The target was an Activator of Hsp90 ATPase homologue 1/2-like C-terminal domain-containing protein from the Bacteroidota/Chlorobiota group, possibly just one domain of it: MTSEIISATPDREIVTTRIINETRDLVYSAWSDPDHLKNWWGPKGFTNTFHEFDLRPGGKWSFIMHGPEKGNYPNECEFTKVEKPSLIAWKRFSKPLFQVAVTFDEVSENSTKVVFKMIFDTAEECEKLKPFVVDKNEENFDKLEIELSKMK

The starting design was a helical minibinder of 69 residues: SEEDRQVDAISREFRRFQREAKRRGLDSPELLRLMDRVEYSLIYGPLSQLKYDFRRFRRQFFRDLRRSQ

The site on the target combined nonpolar and aromatic side chains, including Pro43, Phe46, Met65, Tyr73 and Phe132, with the charged Glu69, Lys95, Lys128 and Lys136. The binder met it mainly through its first two helices. All structures and binding outcomes described here came from computation, and none was measured.

## Mutant 1: R33L/E39D/Q49E

In the starting design, which served as the first parent sequence, Arg33 lay against target Glu69 and Gln49 against target Tyr73. Binder Glu39 touched target Phe132 and formed a salt bridge with Lys136. The R33L/E39D/Q49E mutant showed poorer predicted binding and was dropped.

Leu33 touched target Pro68 and Glu69, but Asp39 lost the salt bridge and Glu49 left Tyr73. Aspartate may have been too short to reach the lysine, although no single substitution could be blamed.

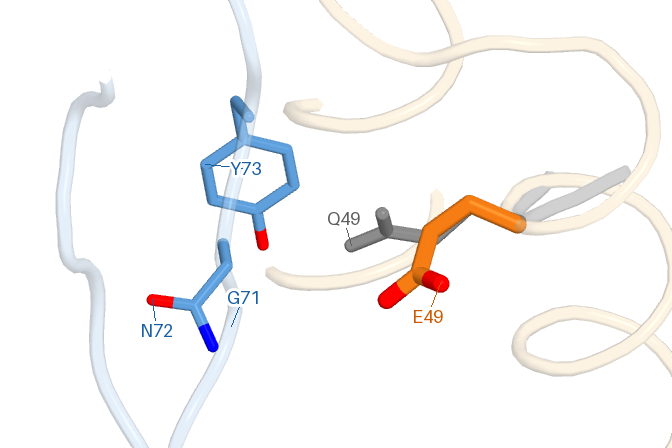
Q49E near target Gly71, Asn72 and Tyr73, with the old side chain gray, the new one orange and target residues blue. Here and below, any dashes link polar atoms that lie close in one sampled model; the text goes by what most predictions agree on, which may be fewer bonds.

## Mutant 2: G45K

Gly45, in a binder loop, only grazed target Tyr73, Lys95 and Pro96. Versus the parent sequence, G45K was predicted to bind worse.

Lys45 met target Tyr73 and hydrogen-bonded to the backbone of Asn72, but binder Glu3 and Asp4 lost their contacts with target Lys95. Replacing a flexible glycine may have shifted the binder at a cost the new contacts did not repay.

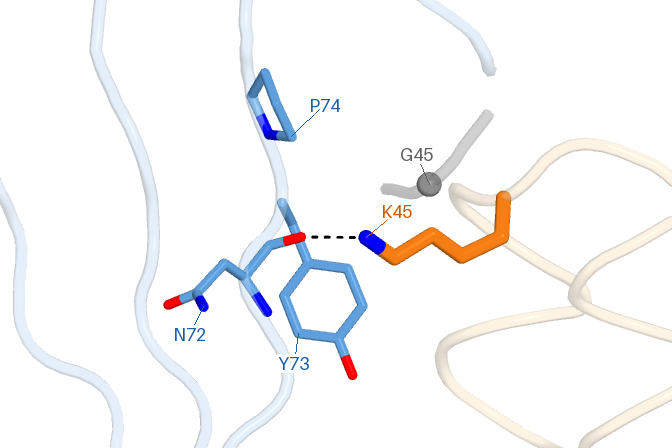
G45K with target Asn72, Tyr73 and Pro74.

## Mutant 3: E3H

Glu3, early in the binder's first helix, rested against target Lys95. In our computational screen, E3H was predicted to leave binding about unchanged, and it was not kept.

Histidine touched the same lysine, suggesting that this contact did not require a negative charge.

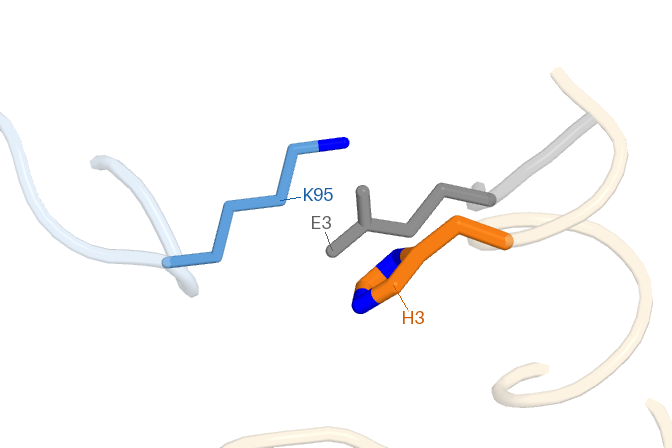
E3H beside target Lys95.

## Mutant 4: E3Y

The same glutamate next to target Lys95 was replaced with a larger aromatic residue. The E3Y mutant showed essentially unchanged binding in the model, so Glu3 stayed.

Tyrosine also leaned on Lys95 and found no further partner, so its extra surface apparently went unused.

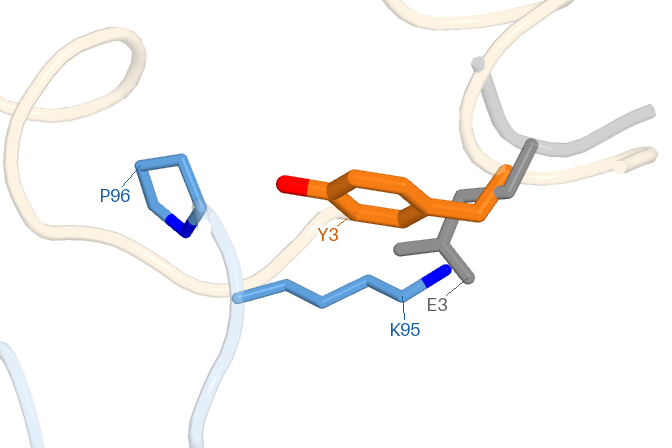
E3Y with target Lys95 and Pro96.

## Mutant 5: Q18I

Gln18, in the binder's first helix, made only glancing contact with target Phe132. Compared with the parent sequence, Q18I was expected to bind about equally well and was set aside.

Isoleucine likewise just brushed the ring. The position was probably too peripheral for added hydrophobicity to matter.

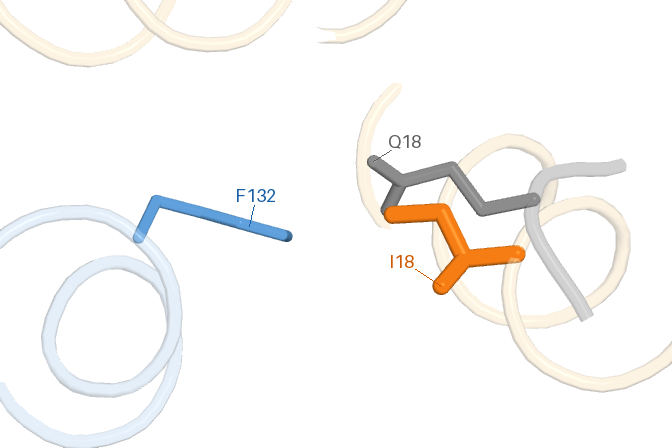
Q18I near target Phe132.

## Mutant 6: F14N

Binder Phe14, a helical turn earlier, sat directly against target Phe132. The screen predicted that F14N would weaken binding greatly, and it was rejected.

The mutant could not be placed reliably on the target, leaving no new contacts to interpret. A small polar amide plausibly could not replace the aromatic contact, or any support the ring gave the binder's own fold.

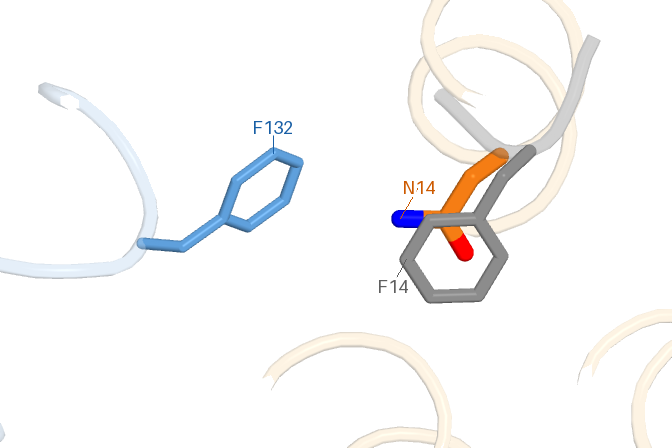
F14N with target Phe132.

## Mutant 7: R37K/L42A/Q49D

Binder Arg37 touched target Glu69 and hydrogen-bonded to its backbone, while Leu42 and Gln49 met target Phe132 and Tyr73, respectively. The R37K/L42A/Q49D mutant showed poorer computed binding.

Lys37 stayed on Glu69 without the hydrogen bond, Ala42 offered Phe132 a smaller side chain, and Asp49 had no consistent partner. Any of these changes could have contributed, and none was carried forward.

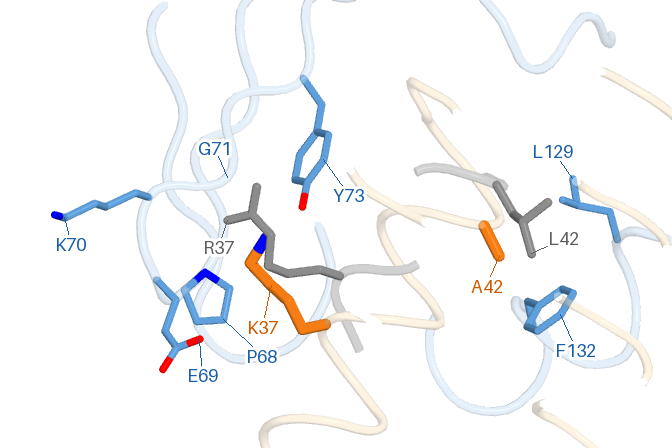
R37K and L42A with target Pro68, Glu69, Tyr73, Leu129 and Phe132.

## Mutant 8: V7S/S11A/R37N

Val7 and Ser11 of the binder's first helix both touched target Lys128, and Arg37 in the second held the backbone of target Glu69. Versus the parent sequence, V7S/S11A/R37N was predicted to bind better, and it became the new parent.

Ser7 hydrogen-bonded to Lys128 and Ala11 remained against it, while Asn37 only skimmed target Glu69 and Tyr73. New hydrogen bonds joined binder Ser1 to target Lys95 and the backbone of binder Tyr44 to target Arg92. These bonds, or alanine's preference for helices, may have helped, but the credit could not be divided among the substitutions.

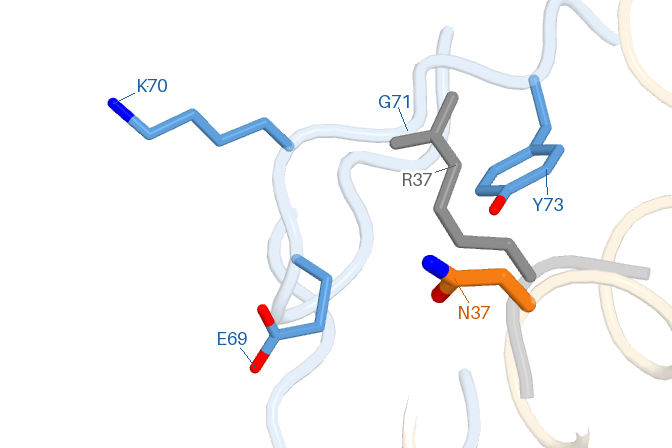
R37N with target Glu69, Lys70, Gly71 and Tyr73.

## Mutant 9: Y44W

Tyr44, at the end of the binder's second helix, nestled among target Pro43, Phe46, Met65 and Tyr73. In our screen, Y44W was predicted to make little difference to binding, so tyrosine was retained.

Tryptophan kept those neighbors and the backbone hydrogen bond to target Arg92. In this arrangement, either aromatic ring seemed to serve.

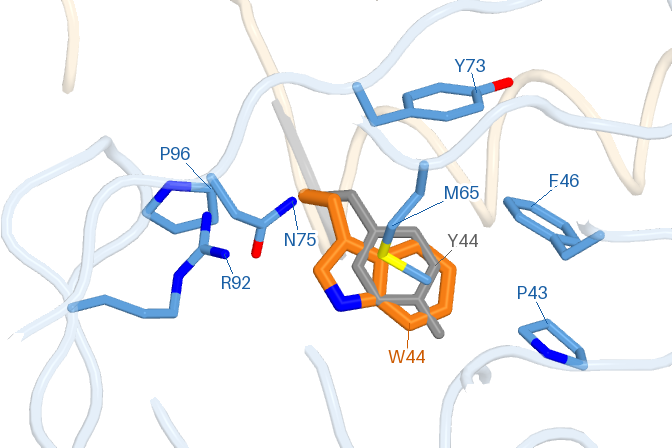
Y44W among target Pro43, Phe46, Met65, Tyr73 and Arg92.

## Mutant 10: L42F

Leu42, in the binder's second helix, lay against target Phe132. The L42F mutant showed poorer modelled binding and was discarded.

Phenylalanine still reached Phe132, while binder Glu3 lost touch with target Lys95. The contacts did not clearly explain the result, though a rigid ring may have fitted less comfortably than leucine.

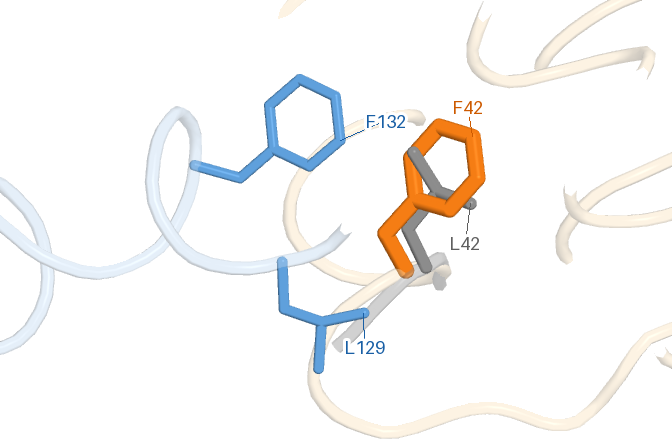
L42F beside target Leu129 and Phe132.

## Mutant 11: R15K

Arg15, in the binder's first helix, ran alongside target Pro131 and Phe132. Relative to the parent sequence, R15K was computed to bind about equally well and was not adopted.

Lysine kept Phe132, gave up Pro131 and hydrogen-bonded to the backbone of target Lys128. This looked like an even trade between long, positively charged side chains.

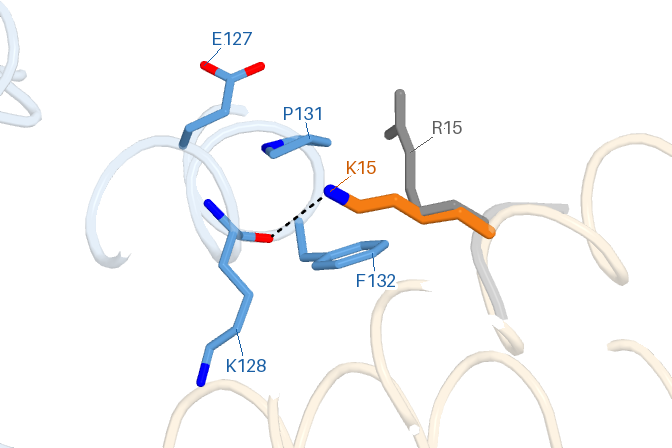
R15K with target Glu127, Lys128, Pro131 and Phe132.

## Mutant 12: E30R

Glu30, early in the binder's second helix, had no lasting contact with the target. In the screen, the charge reversal E30R was predicted to strengthen binding, and it joined the parent sequence.

Arg30 formed a salt bridge with target Glu69, and the interface rearranged. Binder Arg33, Leu34 and Asp36 gained contacts with target Pro68, Glu69 and Phe46, respectively, while the start of the first helix released target Lys95. Binder Tyr40 now occupied the patch formed by target Pro43, Phe46, Met65 and Tyr73, and binder Tyr44 lay against target Arg92 and Phe98. Attraction to Glu69 probably helped reseat the second helix.

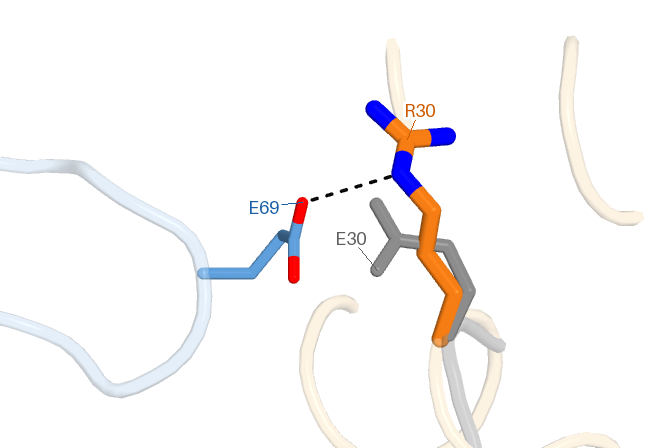
E30R near target Glu69, with the old binder laid onto the new pose.

## Mutant 13: Y44R

Besides touching target Arg92 and Phe98, binder Tyr44 hydrogen-bonded to Arg92 through its own backbone. The Y44R mutant showed far poorer predicted binding and was rejected.

Arginine preserved these contacts but placed a positive charge close to Arg92. Repulsion and loss of the ring were likely causes, consistent with the earlier tolerance of neutral, aromatic tryptophan.

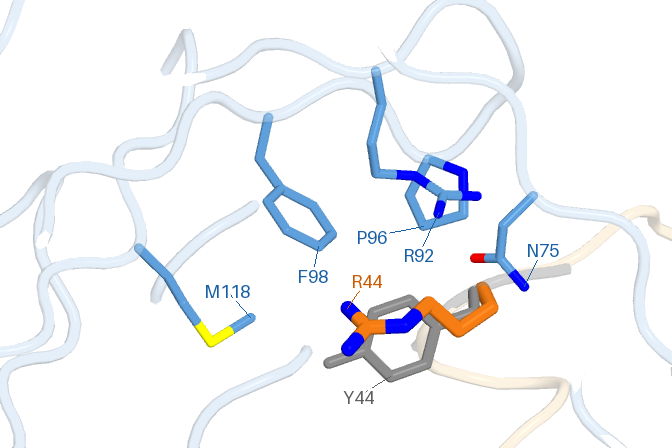
Y44R with target Asn75, Arg92, Pro96, Phe98 and Met118.

## Mutant 14: R30M/D36N/L42M

Binder Arg30 and Asp36 formed salt bridges with target Glu69 and Lys136, respectively. Asp36 also touched target Phe46, and binder Leu42 met target Phe132. Versus the parent sequence, R30M/D36N/L42M was expected to bind far worse.

Met42 stayed on Phe132, but neither Met30 nor Asn36 held a target partner, and binder Arg33, Leu34 and Asn37 lost contacts with the target's Pro68–Glu69 loop. Removing both charges probably loosened the second helix, though the individual effects were not separated.

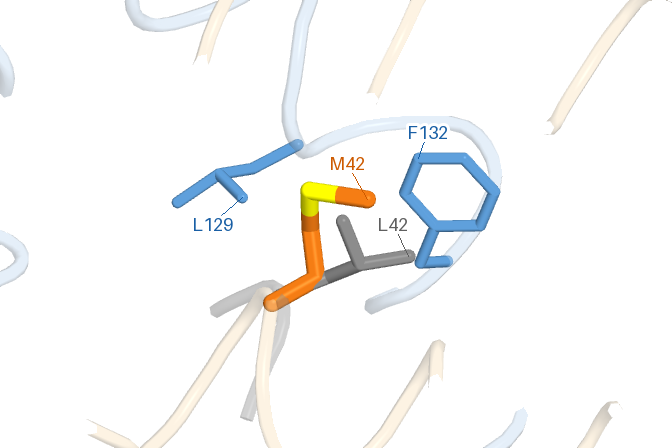
L42M beside target Leu129 and Phe132.

## Mutant 15: R15E/D36A/Y40F

Binder Arg15 touched target Phe132, Asp36 paired with target Lys136, and Tyr40 hydrogen-bonded to target Asn75 from its nonpolar patch. Our screen predicted that R15E/D36A/Y40F would weaken binding sharply.

Glu15 still touched Phe132, and Phe40 kept the ring's contacts but lacked the hydroxyl for Asn75. Ala36 lost the salt bridge and scarcely reached target Phe46 and Pro68. The missing polar interactions offered a plausible explanation, although the charge reversal at position 15 could also have mattered.

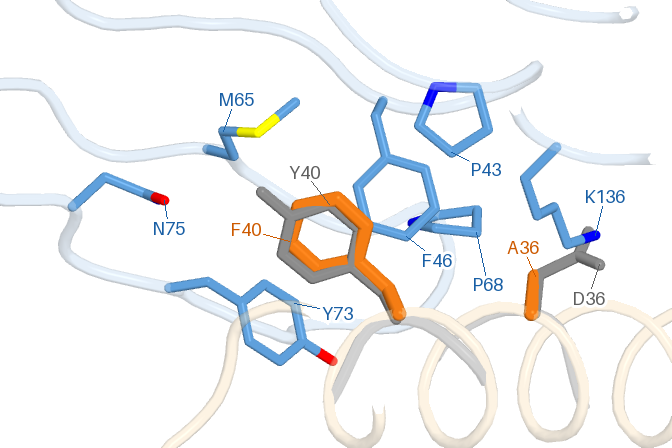
Y40F and D36A with target Pro43, Phe46, Met65, Tyr73, Asn75 and Lys136.

## Mutant 16: L34Y/D36L/E39K

Binder Leu34 rested on target Glu69, while Asp36 and Glu39 both formed salt bridges with target Lys136. The L34Y/D36L/E39K mutant showed much poorer binding in the model.

Tyr34 found no stable contact, Leu36 only grazed Lys136, and Lys39 kept just target Phe132. The bridge from binder Arg30 to Glu69 also disappeared. Exchanging two acids near a lysine for a nonpolar and a positive residue was probably costly, but the bulkier Tyr34 could not be excluded as a cause.

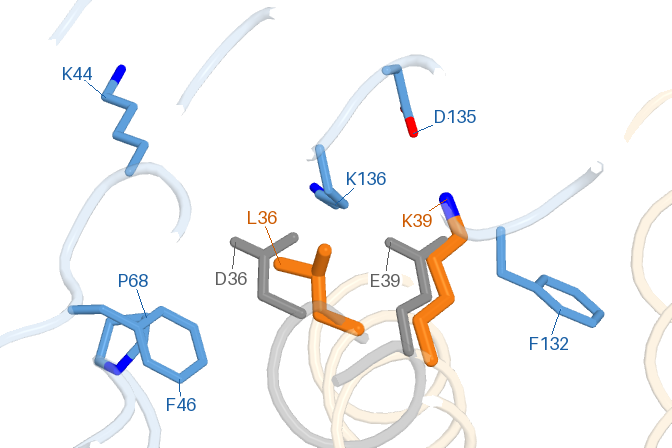
E39K and D36L with target Phe46, Phe132, Asp135 and Lys136.

## Mutant 17: D36E

Binder Asp36, which touched target Phe46 and paired with Lys136, was lengthened by one methylene group. Against the parent sequence, D36E was predicted to bind worse, so aspartate remained.

Glu36 made no steady contact, and binder Arg30, Arg33 and Leu34 lost packing against the target's Pro68–Glu69 loop, even as the first helix regained contacts with target Lys95 and Lys128. This single substitution suggested that length mattered at position 36 even when charge was preserved.

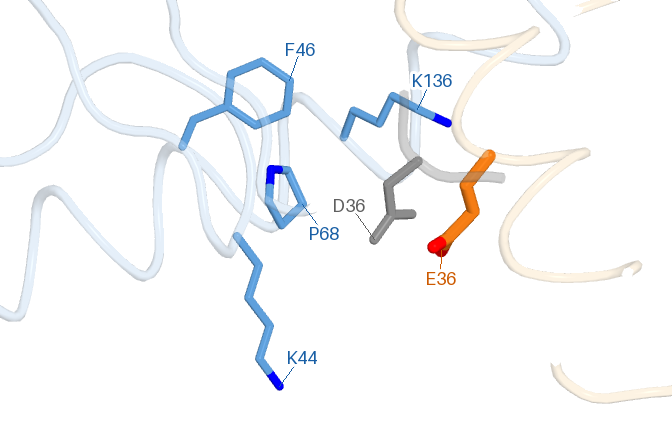
D36E with target Lys44, Phe46, Pro68 and Lys136.

## Mutant 18: S41A

Ser41, in the binder's second helix, sat against target Tyr73. In our computational screen, S41A was predicted to strengthen binding, and it was kept.

Alanine touched the same residue, so the contacts alone did not explain the gain. Removing the hydroxyl may have made burial against the ring easier, or stabilized the helix.

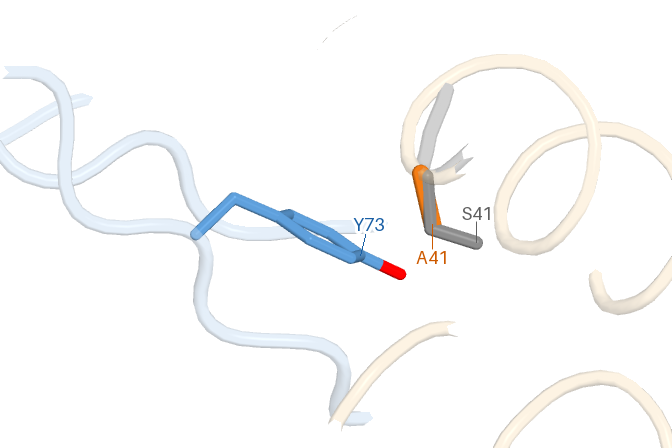
S41A beside target Tyr73.

## The resulting design and the target's preferences

The best design carried V7S/S11A/E30R/R37N/S41A and was predicted to bind far better than the start. Its sequence was: SEEDRQSDAIAREFRRFQREAKRRGLDSPRLLRLMDNVEYALIYGPLSQLKYDFRRFRRQFFRDLRRSQ

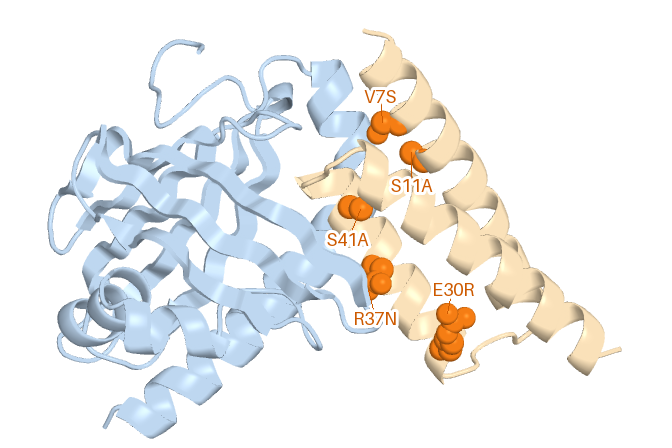
The whole final complex, with the target pale blue, the binder pale orange and side chains that differ from the start as orange spheres.

In this confidently modelled interface, the binder's second helix carried much of the contact. The predictions favored complementary charges along it: arginine at position 30 for target Glu69, and a short aspartate at 36 for target Lys136. Glutamate at 39 shared that lysine, although it was only ever changed alongside other residues.

They also favored a nonpolar surface for target Phe132, with phenylalanine at binder position 14 and leucine at 42, supported by Ala11 and the untested Ile43. Alanine at 41 suited target Tyr73, and a neutral aromatic residue at 44 suited target Arg92 and Phe98. Tyrosine at 40 filled the patch around target Phe46 and Met65 while bonding to Asn75, though its hydroxyl was never tested alone. Binder Ser7, Ala11 and Asn37 were favored as a set.

Substitutions at binder positions 3 and 18, and lysine at 15, offered little. The predictions argued against a small polar residue at 14, phenylalanine at 42, positive charge at 44, lysine in place of Gly45, and any of the tested changes that broke the salt bridges to target Lys136.